User: What is the target, and where does the nanobody sit on it?

Target: MSKYESVEARASYGIGLNMGEQLASNPFDGLDIDAVTAGIATAFNKEPSEVAPEDLQAAFEEIQKRMQAQKEEEAKAQIQAGVDFLKENGARDEVTVTDTGLQYEVLAEGEGESPTAEDKVKVHYHGTFIDGQVFDSSVQRGEPVEFPANGVIAGWTEALQLMKPGSKFKLAVPHQLAYGEQGAGGAIPPYTTLCFEVELLEVVK

Starting nanobody: QVQLQESGGGLVQPGGSLRLSCAASGTSSGLFSVGWYRQAPGKERELVASIVLAGAINYAESVEGRFTISRDNVKNTLYLQMNSLKPEDTAMYYCRDYLSGSWGQGTQVTVSS

Predicted structure:
Amino acid sequence: MSKYESVEARASYGIGLNMGEQLASNPFDGLDIDAVTAGIATAFNKEPSEVAPEDLQAAFEEIQKRMQAQKEEEAKAQIQAGVDFLKENGARDEVTVTDTGLQYEVLAEGEGESPTAEDKVKVHYHGTFIDGQVFDSSVQRGEPVEFPANGVIAGWTEALQLMKPGSKFKLAVPHQLAYGEQGAGGAIPPYTTLCFEVELLEVVK
Amino acid sequence: QVQLQESGGGLVQPGGSLRLSCAASGTSSGLFSVGWYRQAPGKERELVASIVLAGAINYAESVEGRFTISRDNVKNTLYLQMNSLKPEDTAMYYCRDYLSGSWGQGTQVTVSS
Repeated sequence: MSKYESVEARASYGIGLNMGEQLASNPFDGLDIDAVTAGIATAFNKEPSEVAPEDLQAAFEEIQKRMQAQKEEEAKAQIQAGVDFLKENGARDEVTVTDTGLQYEVLAEGEGESPTAEDKVKVHYHGTFIDGQVFDSSVQRGEPVEFPANGVIAGWTEALQLMKPGSKFKLAVPHQLAYGEQGAGGAIPPYTTLCFEVELLEVVK
Repeated sequence: QVQLQESGGGLVQPGGSLRLSCAASGTSSGLFSVGWYRQAPGKERELVASIVLAGAINYAESVEGRFTISRDNVKNTLYLQMNSLKPEDTAMYYCRDYLSGSWGQGTQVTVSS
């Protein structure tokens, strides 16, 4: 297509792509891209706004209220999904539920002494959401990782101290022992219960 | 599809410093578990540093204490601060987004007197 043949046109189109990617990362329902582009053109050409300032402010405030209400509804659904999963998983005979609410199943029993919270550990892990979708896995990368046992989410810190070198646990981690109400970037939503398989390969001093 | 672009490489004398950047685009989730790798001529690509589980940091033993990995989730950018550079650090440096499996195209770091 010859639409963007000049260097200037291609560069201008690239600017538009970057702006579009930013808008798409956190859109609101009903975002009108044609209205956005019209506003860009109006401002660039120093033309007067077709929408009064007070009407713009009111529109932004209404959109913010709707986005907040949607976030609250999503949080309730996420919390409930986790509670339902943990109730079902915790009812399995193989699963131990600790005083903190951490749930674990021993898949392989190791030998030796468990790490303290301050010990450095070498692990393989496979992390999924409760629907089985992978969010992080050293197993898939083929690369074990090392870190202090207290340098991770609280559920892991607790679990690692229950494991011996060579142990492999399957964990169900309530959001309070994971990333909590904040979540983690865009990858882990707020209030998300997470599942892990963790293999403690080595306790490293 | 996630696209990664490294920058900040160059020629530096032993003992010098460089800061590598890796800008990510095409991801709605942002960066989560990420790493820096390097490949010297004639050698296999090796892990230099990583941030996994949204905060757990690993360093290769050869760079620990000299290199610092960090990220800015607002800018979707991964950084590698490299201090006290040695000729052994000469390599093509790559960033990787673990969720997508995507690699950057690399930035050359050359440490020579």

Reply: The target is a peptidyl-prolyl cis-trans isomerase, an enzyme that helps proteins fold. The site combines an aromatic pocket (Y125, F135, F147, W156, Y179), a charged patch (D136, R141, E143) and a loop running from A184 to I188. The nanobody starts with F32 against F135 and that loop, and L53 in the pocket. Numbering is sequential along each chain, with no antibody scheme. The structures and all effects on binding are presumably sensible guesses from structure prediction, and none is measured.

User: What does S28K do in the nanobody's CDR1?

Reply: Predicted affinity is essentially unchanged. Neither serine nor lysine makes a lasting contact here, so the added charge has no evident partner. A hydrogen bond from binder N58 to the backbone of target E146 disappears without apparent cost. The parent sequence keeps S28.

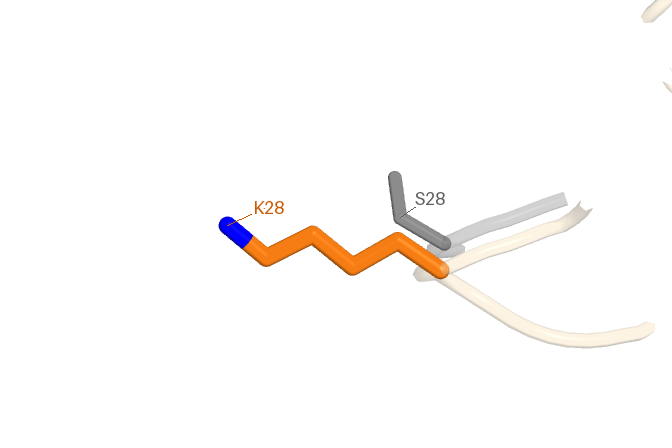
S28K, with no target residue near enough to draw; close-ups show the old side chain in gray, the new in orange and target residues in blue. In every panel, a dashed line is a polar contact in that particular model; only those that persist from model to model count as bonds in the text.

User: And R96S, in CDR3?

Reply: The modelled interaction gets much weaker. R96 only grazes target R141, yet the serine mutant has no reliable placement on the target. That faint contact hardly explains the loss. The arginine may support CDR3 or complement the acidic residues at the site, and it stays.

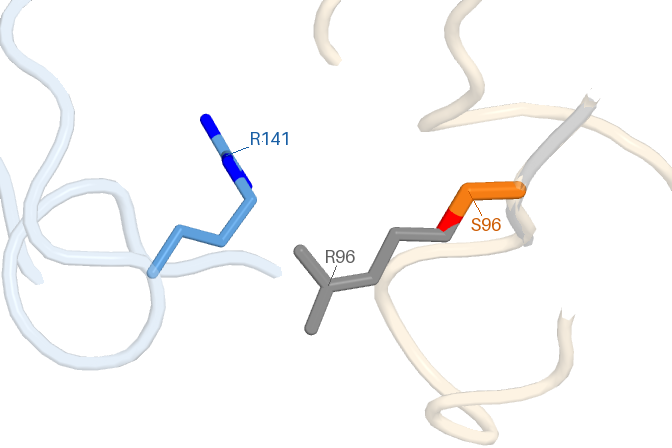
R96S overlaid on the parent's pose, near target R141.

User: How does A54L in CDR2 fare?

Reply: It is expected to reduce affinity sharply. Binder A54 rests against target Y179, and with leucine the complex cannot be modelled confidently. Although leucine suits aromatic surroundings chemically, there is probably too little room for it. Alanine is retained.

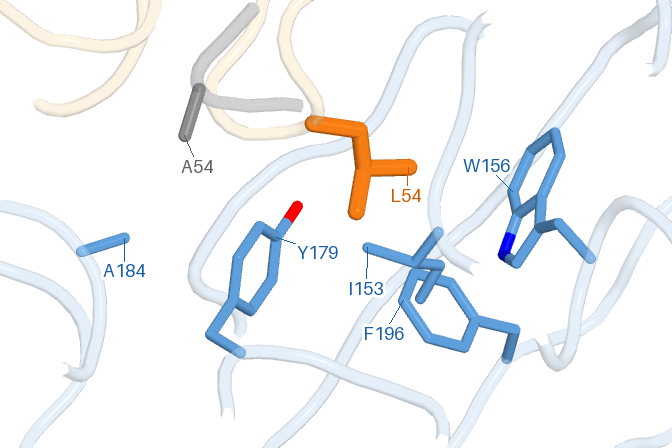
A54L overlaid on the parent's pose, among target I153, W156, Y179, A184 and F196.

User: What about S29K, in CDR1?

Reply: Predicted affinity rises. Binder S29 makes backbone-to-backbone hydrogen bonds with target G186 and A187. Lysine keeps the one to G186 and also packs against that residue. Its long, flexible side chain plausibly lies along the loop while leaving the charged tip in water. S29K joins the parent sequence.

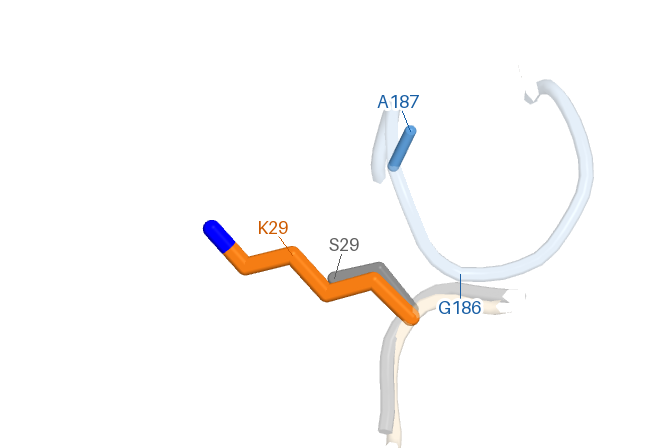
S29K beside target G186 and A187.

User: What happens with Y98E in CDR3?

Reply: Predicted affinity falls steeply. The binder's tyrosine lies against target R141, whereas the glutamate mutant finds no convincing pose. An acid might seem a natural partner for arginine, but target D136 and E143 are also nearby. Repulsion from them, along with the loss of the ring, could be responsible. The parent keeps Y98.

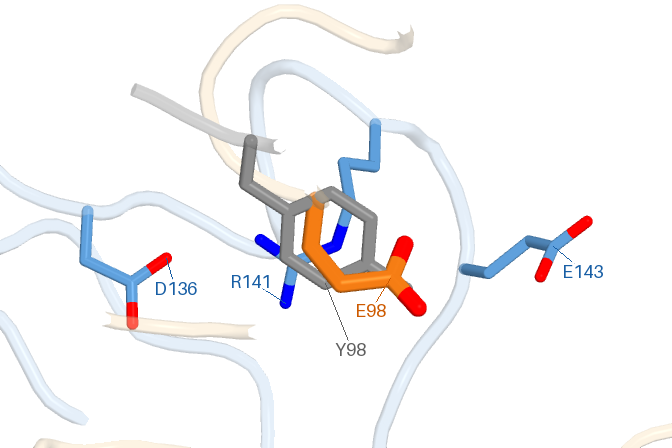
Y98E with target D136, R141 and E143.

User: And K29F, back in CDR1?

Reply: This replacement is expected to reduce affinity greatly. K29 packs against target G186 and bonds to its backbone, while phenylalanine leaves the binder's position uncertain. Since both serine and lysine fit, a rigid, bulky ring may be hard to accommodate where the two backbones meet. Lysine remains.

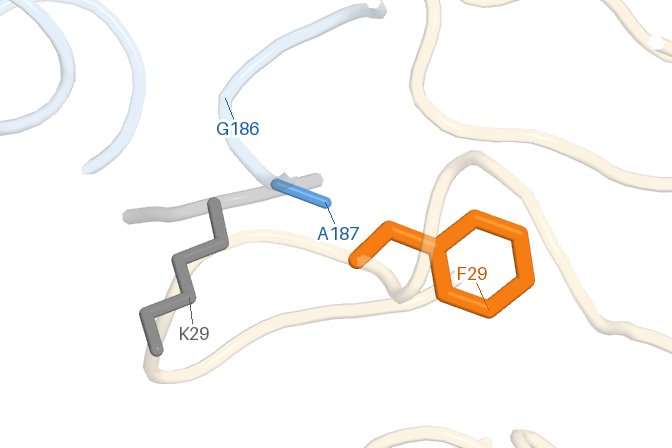
K29F overlaid on the parent's pose, beside target G186 and A187.

User: What if V52M in CDR2 and Y98Q in CDR3 come together?

Reply: The modelled interaction gets far weaker. In the parent, V52 only brushes target Y125, D136, R141 and F147, and Y98 packs against R141. The double mutant yields no dependable pose. Methionine might crowd the pocket's edge, or glutamine might be a poor substitute for the ring, but the effects cannot be separated. Neither is kept.

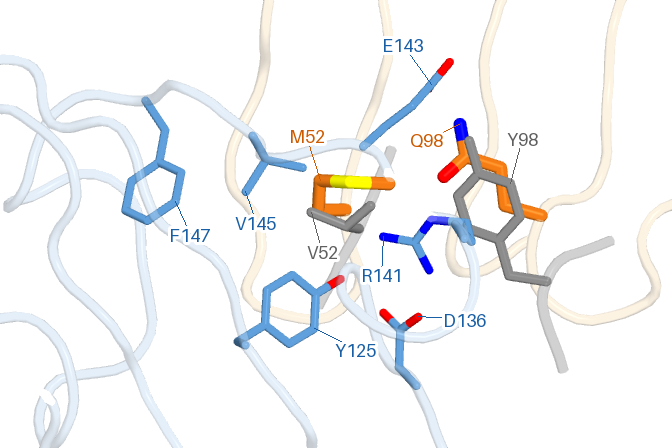
V52M and Y98Q with target Y125, D136, R141, E143, V145 and F147.

User: How about N58H, in CDR2?

Reply: A large fall in affinity is predicted. Binder N58 lies against target V145 and hydrogen-bonds to the backbone of E146, and no trustworthy complex emerges with histidine. Bonding to a strand's backbone demands precise geometry, which the larger ring may not reproduce. Asparagine stays.

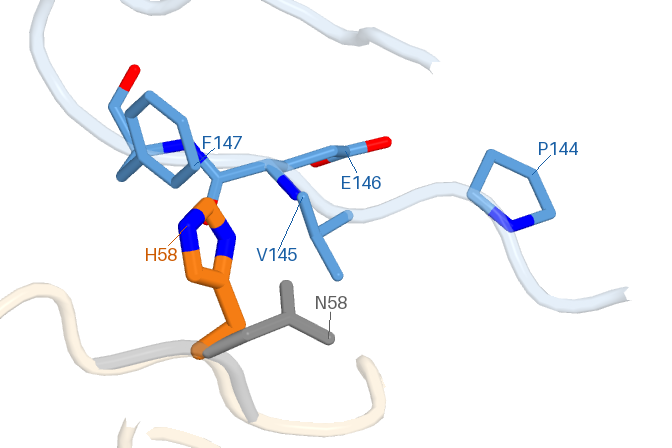
N58H overlaid on the parent's pose, along target P144, V145, E146 and F147.

User: What does L99R do in CDR3?

Reply: The modelled interaction gets stronger. In the parent, leucine makes only glancing contact with target V134 and F135. Arginine hydrogen-bonds to the F135 backbone and packs against A187, presumably helped by its reach and polar tip.

The rest of the interface shifts too. Binder R96 gains a salt bridge with target E143, V52 packs against F147, and N58 bonds to K120. Meanwhile, Y37 stops packing against E143, N58 leaves V145, and L53 loses its backbone bond to D136. The benefit may therefore be spread across several positions. L99R is carried forward.

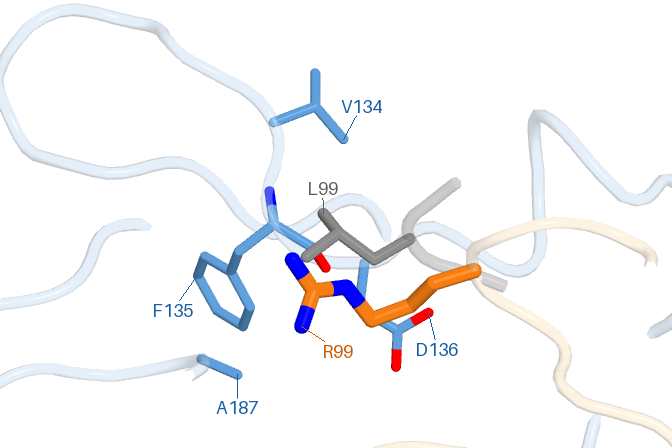
L99R with target V134, F135, D136 and A187.

User: And S28D, in CDR1?

Reply: Predicted affinity holds about level. Serine just skims target G186, and aspartate has no persistent contact, so little is exchanged. The parent sequence is unchanged.

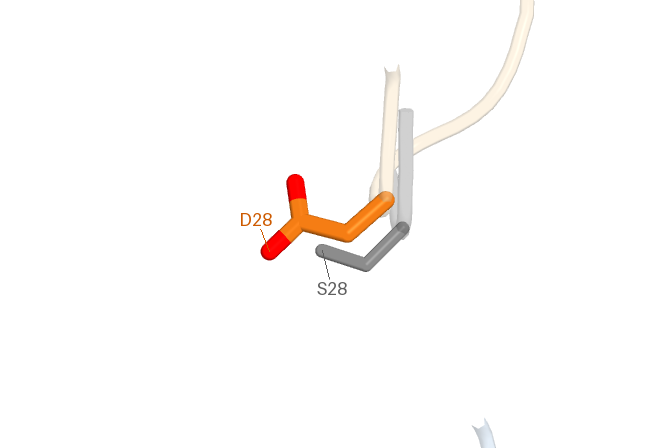
S28D, with no target residue close enough to show.

User: What does A54T do in CDR2?

Reply: It is expected to reduce affinity substantially. Alanine now lightly touches target Y179 and A184, while threonine packs against Y179. Closer contact is thus no guarantee of improvement. Taken with the leucine mutant, this suggests a tight space that favors a very small side chain. A54 stays.

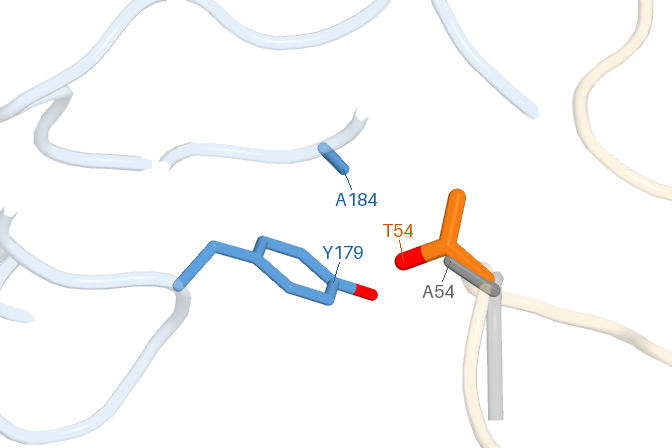
A54T beside target Y179 and A184.

User: And its neighbor, with G55D?

Reply: Predicted affinity goes up. Glycine sits at the fringe of target G151, and aspartate grazes both G151 and Y179, which is too little to explain the gain. Aspartate often suits turns and might steady CDR2, but that is conjecture. The parent sequence takes on G55D.

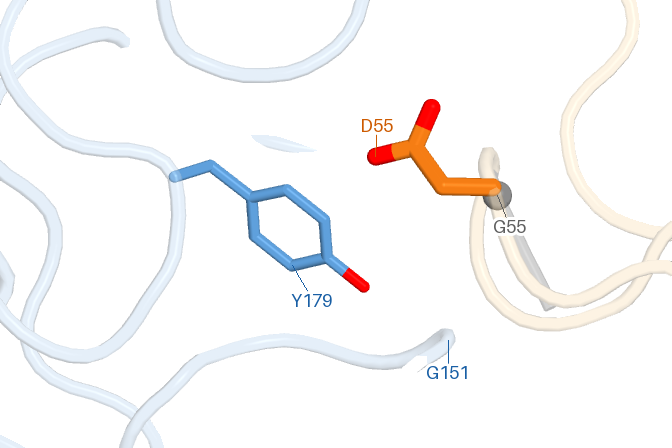
G55D near target G151 and Y179.

User: How does S33N in CDR1 compare?

Reply: The modelled interaction gets weaker. Both side chains hydrogen-bond to target D136, but their surroundings differ. With asparagine, binder F32 no longer packs against D136 or Y179, and K29 loses its backbone bond to G186. Binder L53 gains a backbone bond to D136 and packing against F147, and N58 returns to V145, apparently without compensating. The longer side chain may nudge CDR1 out of place, so serine is kept.

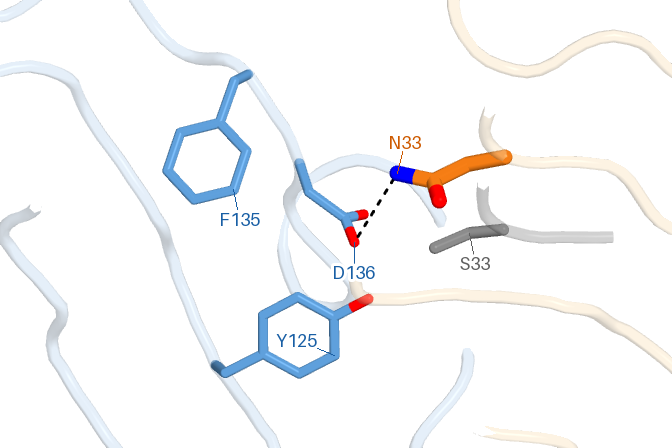
S33N with target Y125, F135 and D136.

User: What does S28D do in the current parent sequence?

Reply: Again, predicted affinity barely moves. Neither residue holds a contact with the target. Serine, lysine and aspartate all behave alike here, suggesting that the position faces solvent. S28 remains.

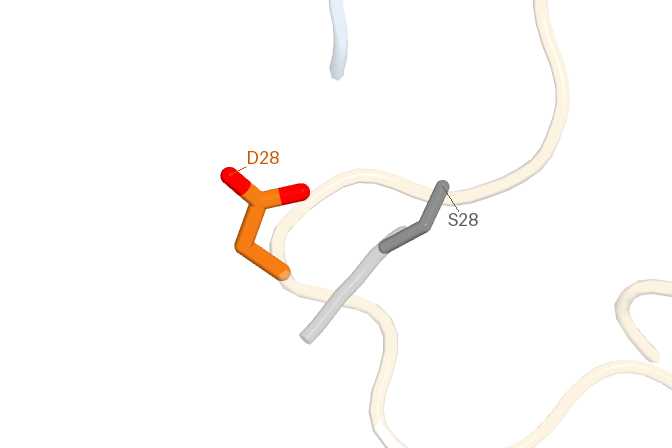
S28D, with the parent overlaid on the mutant's pose and no target residue in range.

User: And Y98K together with R99I, both in CDR3?

Reply: The pair is expected to enhance affinity. Like tyrosine, K98 packs against target R141, and it adds a salt bridge with E143, which may offset having two positive charges close together. At binder position 99, isoleucine gives up arginine's bond to the F135 backbone and its contact with A187, and packs against D136. Binder K29 picks up packing against A187. Neither replacement is tested alone, so the credit is shared, and both are kept.

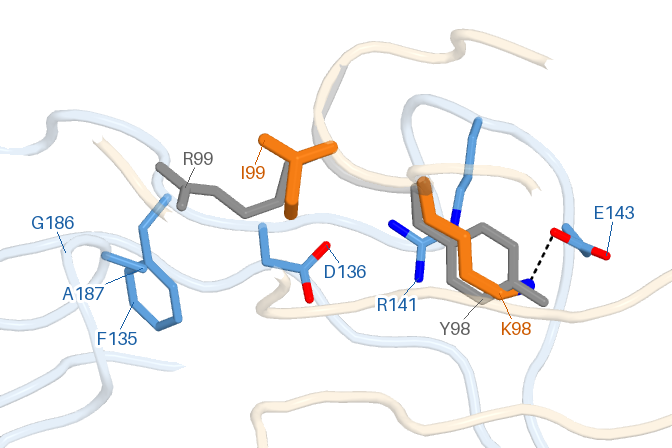
Y98K and R99I with target F135, D136, R141, E143, G186 and A187.

User: Which design is best overall?

Reply: It is that double mutant, which differs from the start by S29K, G55D, Y98K and L99I. Its predicted affinity is far higher than the starting nanobody's, and its interface is modelled with confidence.

Final nanobody: QVQLQESGGGLVQPGGSLRLSCAASGTSKGLFSVGWYRQAPGKERELVASIVLADAINYAESVEGRFTISRDNVKNTLYLQMNSLKPEDTAMYYCRDKISGSWGQGTQVTVSS

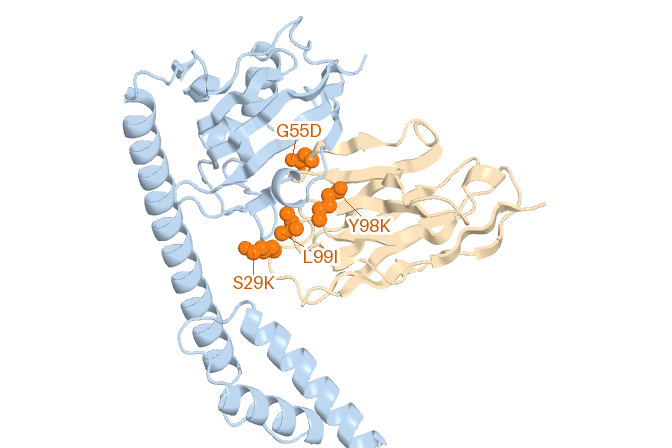
The whole final complex, with the target pale blue, the binder pale orange and side chains that differ from the start as orange spheres.

User: What does this target want from a binder?

Reply: The predictions favor a hydrophobic center. Binder F32 lies against target F135, Y179 and the A184 to I188 loop, L53 reaches Y125 and W156, and V52 and A56 cover F147. These roles are read from the structure, since F32, L53 and A56 are never varied.

Around that center, they favor compact hydrogen-bonding side chains: S33 for target D136, and N58 for K120. Target E143 takes a hydrogen bond from binder Y37 and salt bridges from R96 and K98, so positive charge appears to suit that patch despite R141. Lysine is preferred at binder position 29, along the target's loop, and aspartate at 55, for unclear reasons. Position 99 does well with arginine, or with isoleucine alongside K98, while 28 is indifferent to the residues tried.

The predictions argue against enlarging binder A54 or S33, placing a ring at 29 or 58, shortening R96 to serine, putting an acid at 98, or combining V52M with Y98Q.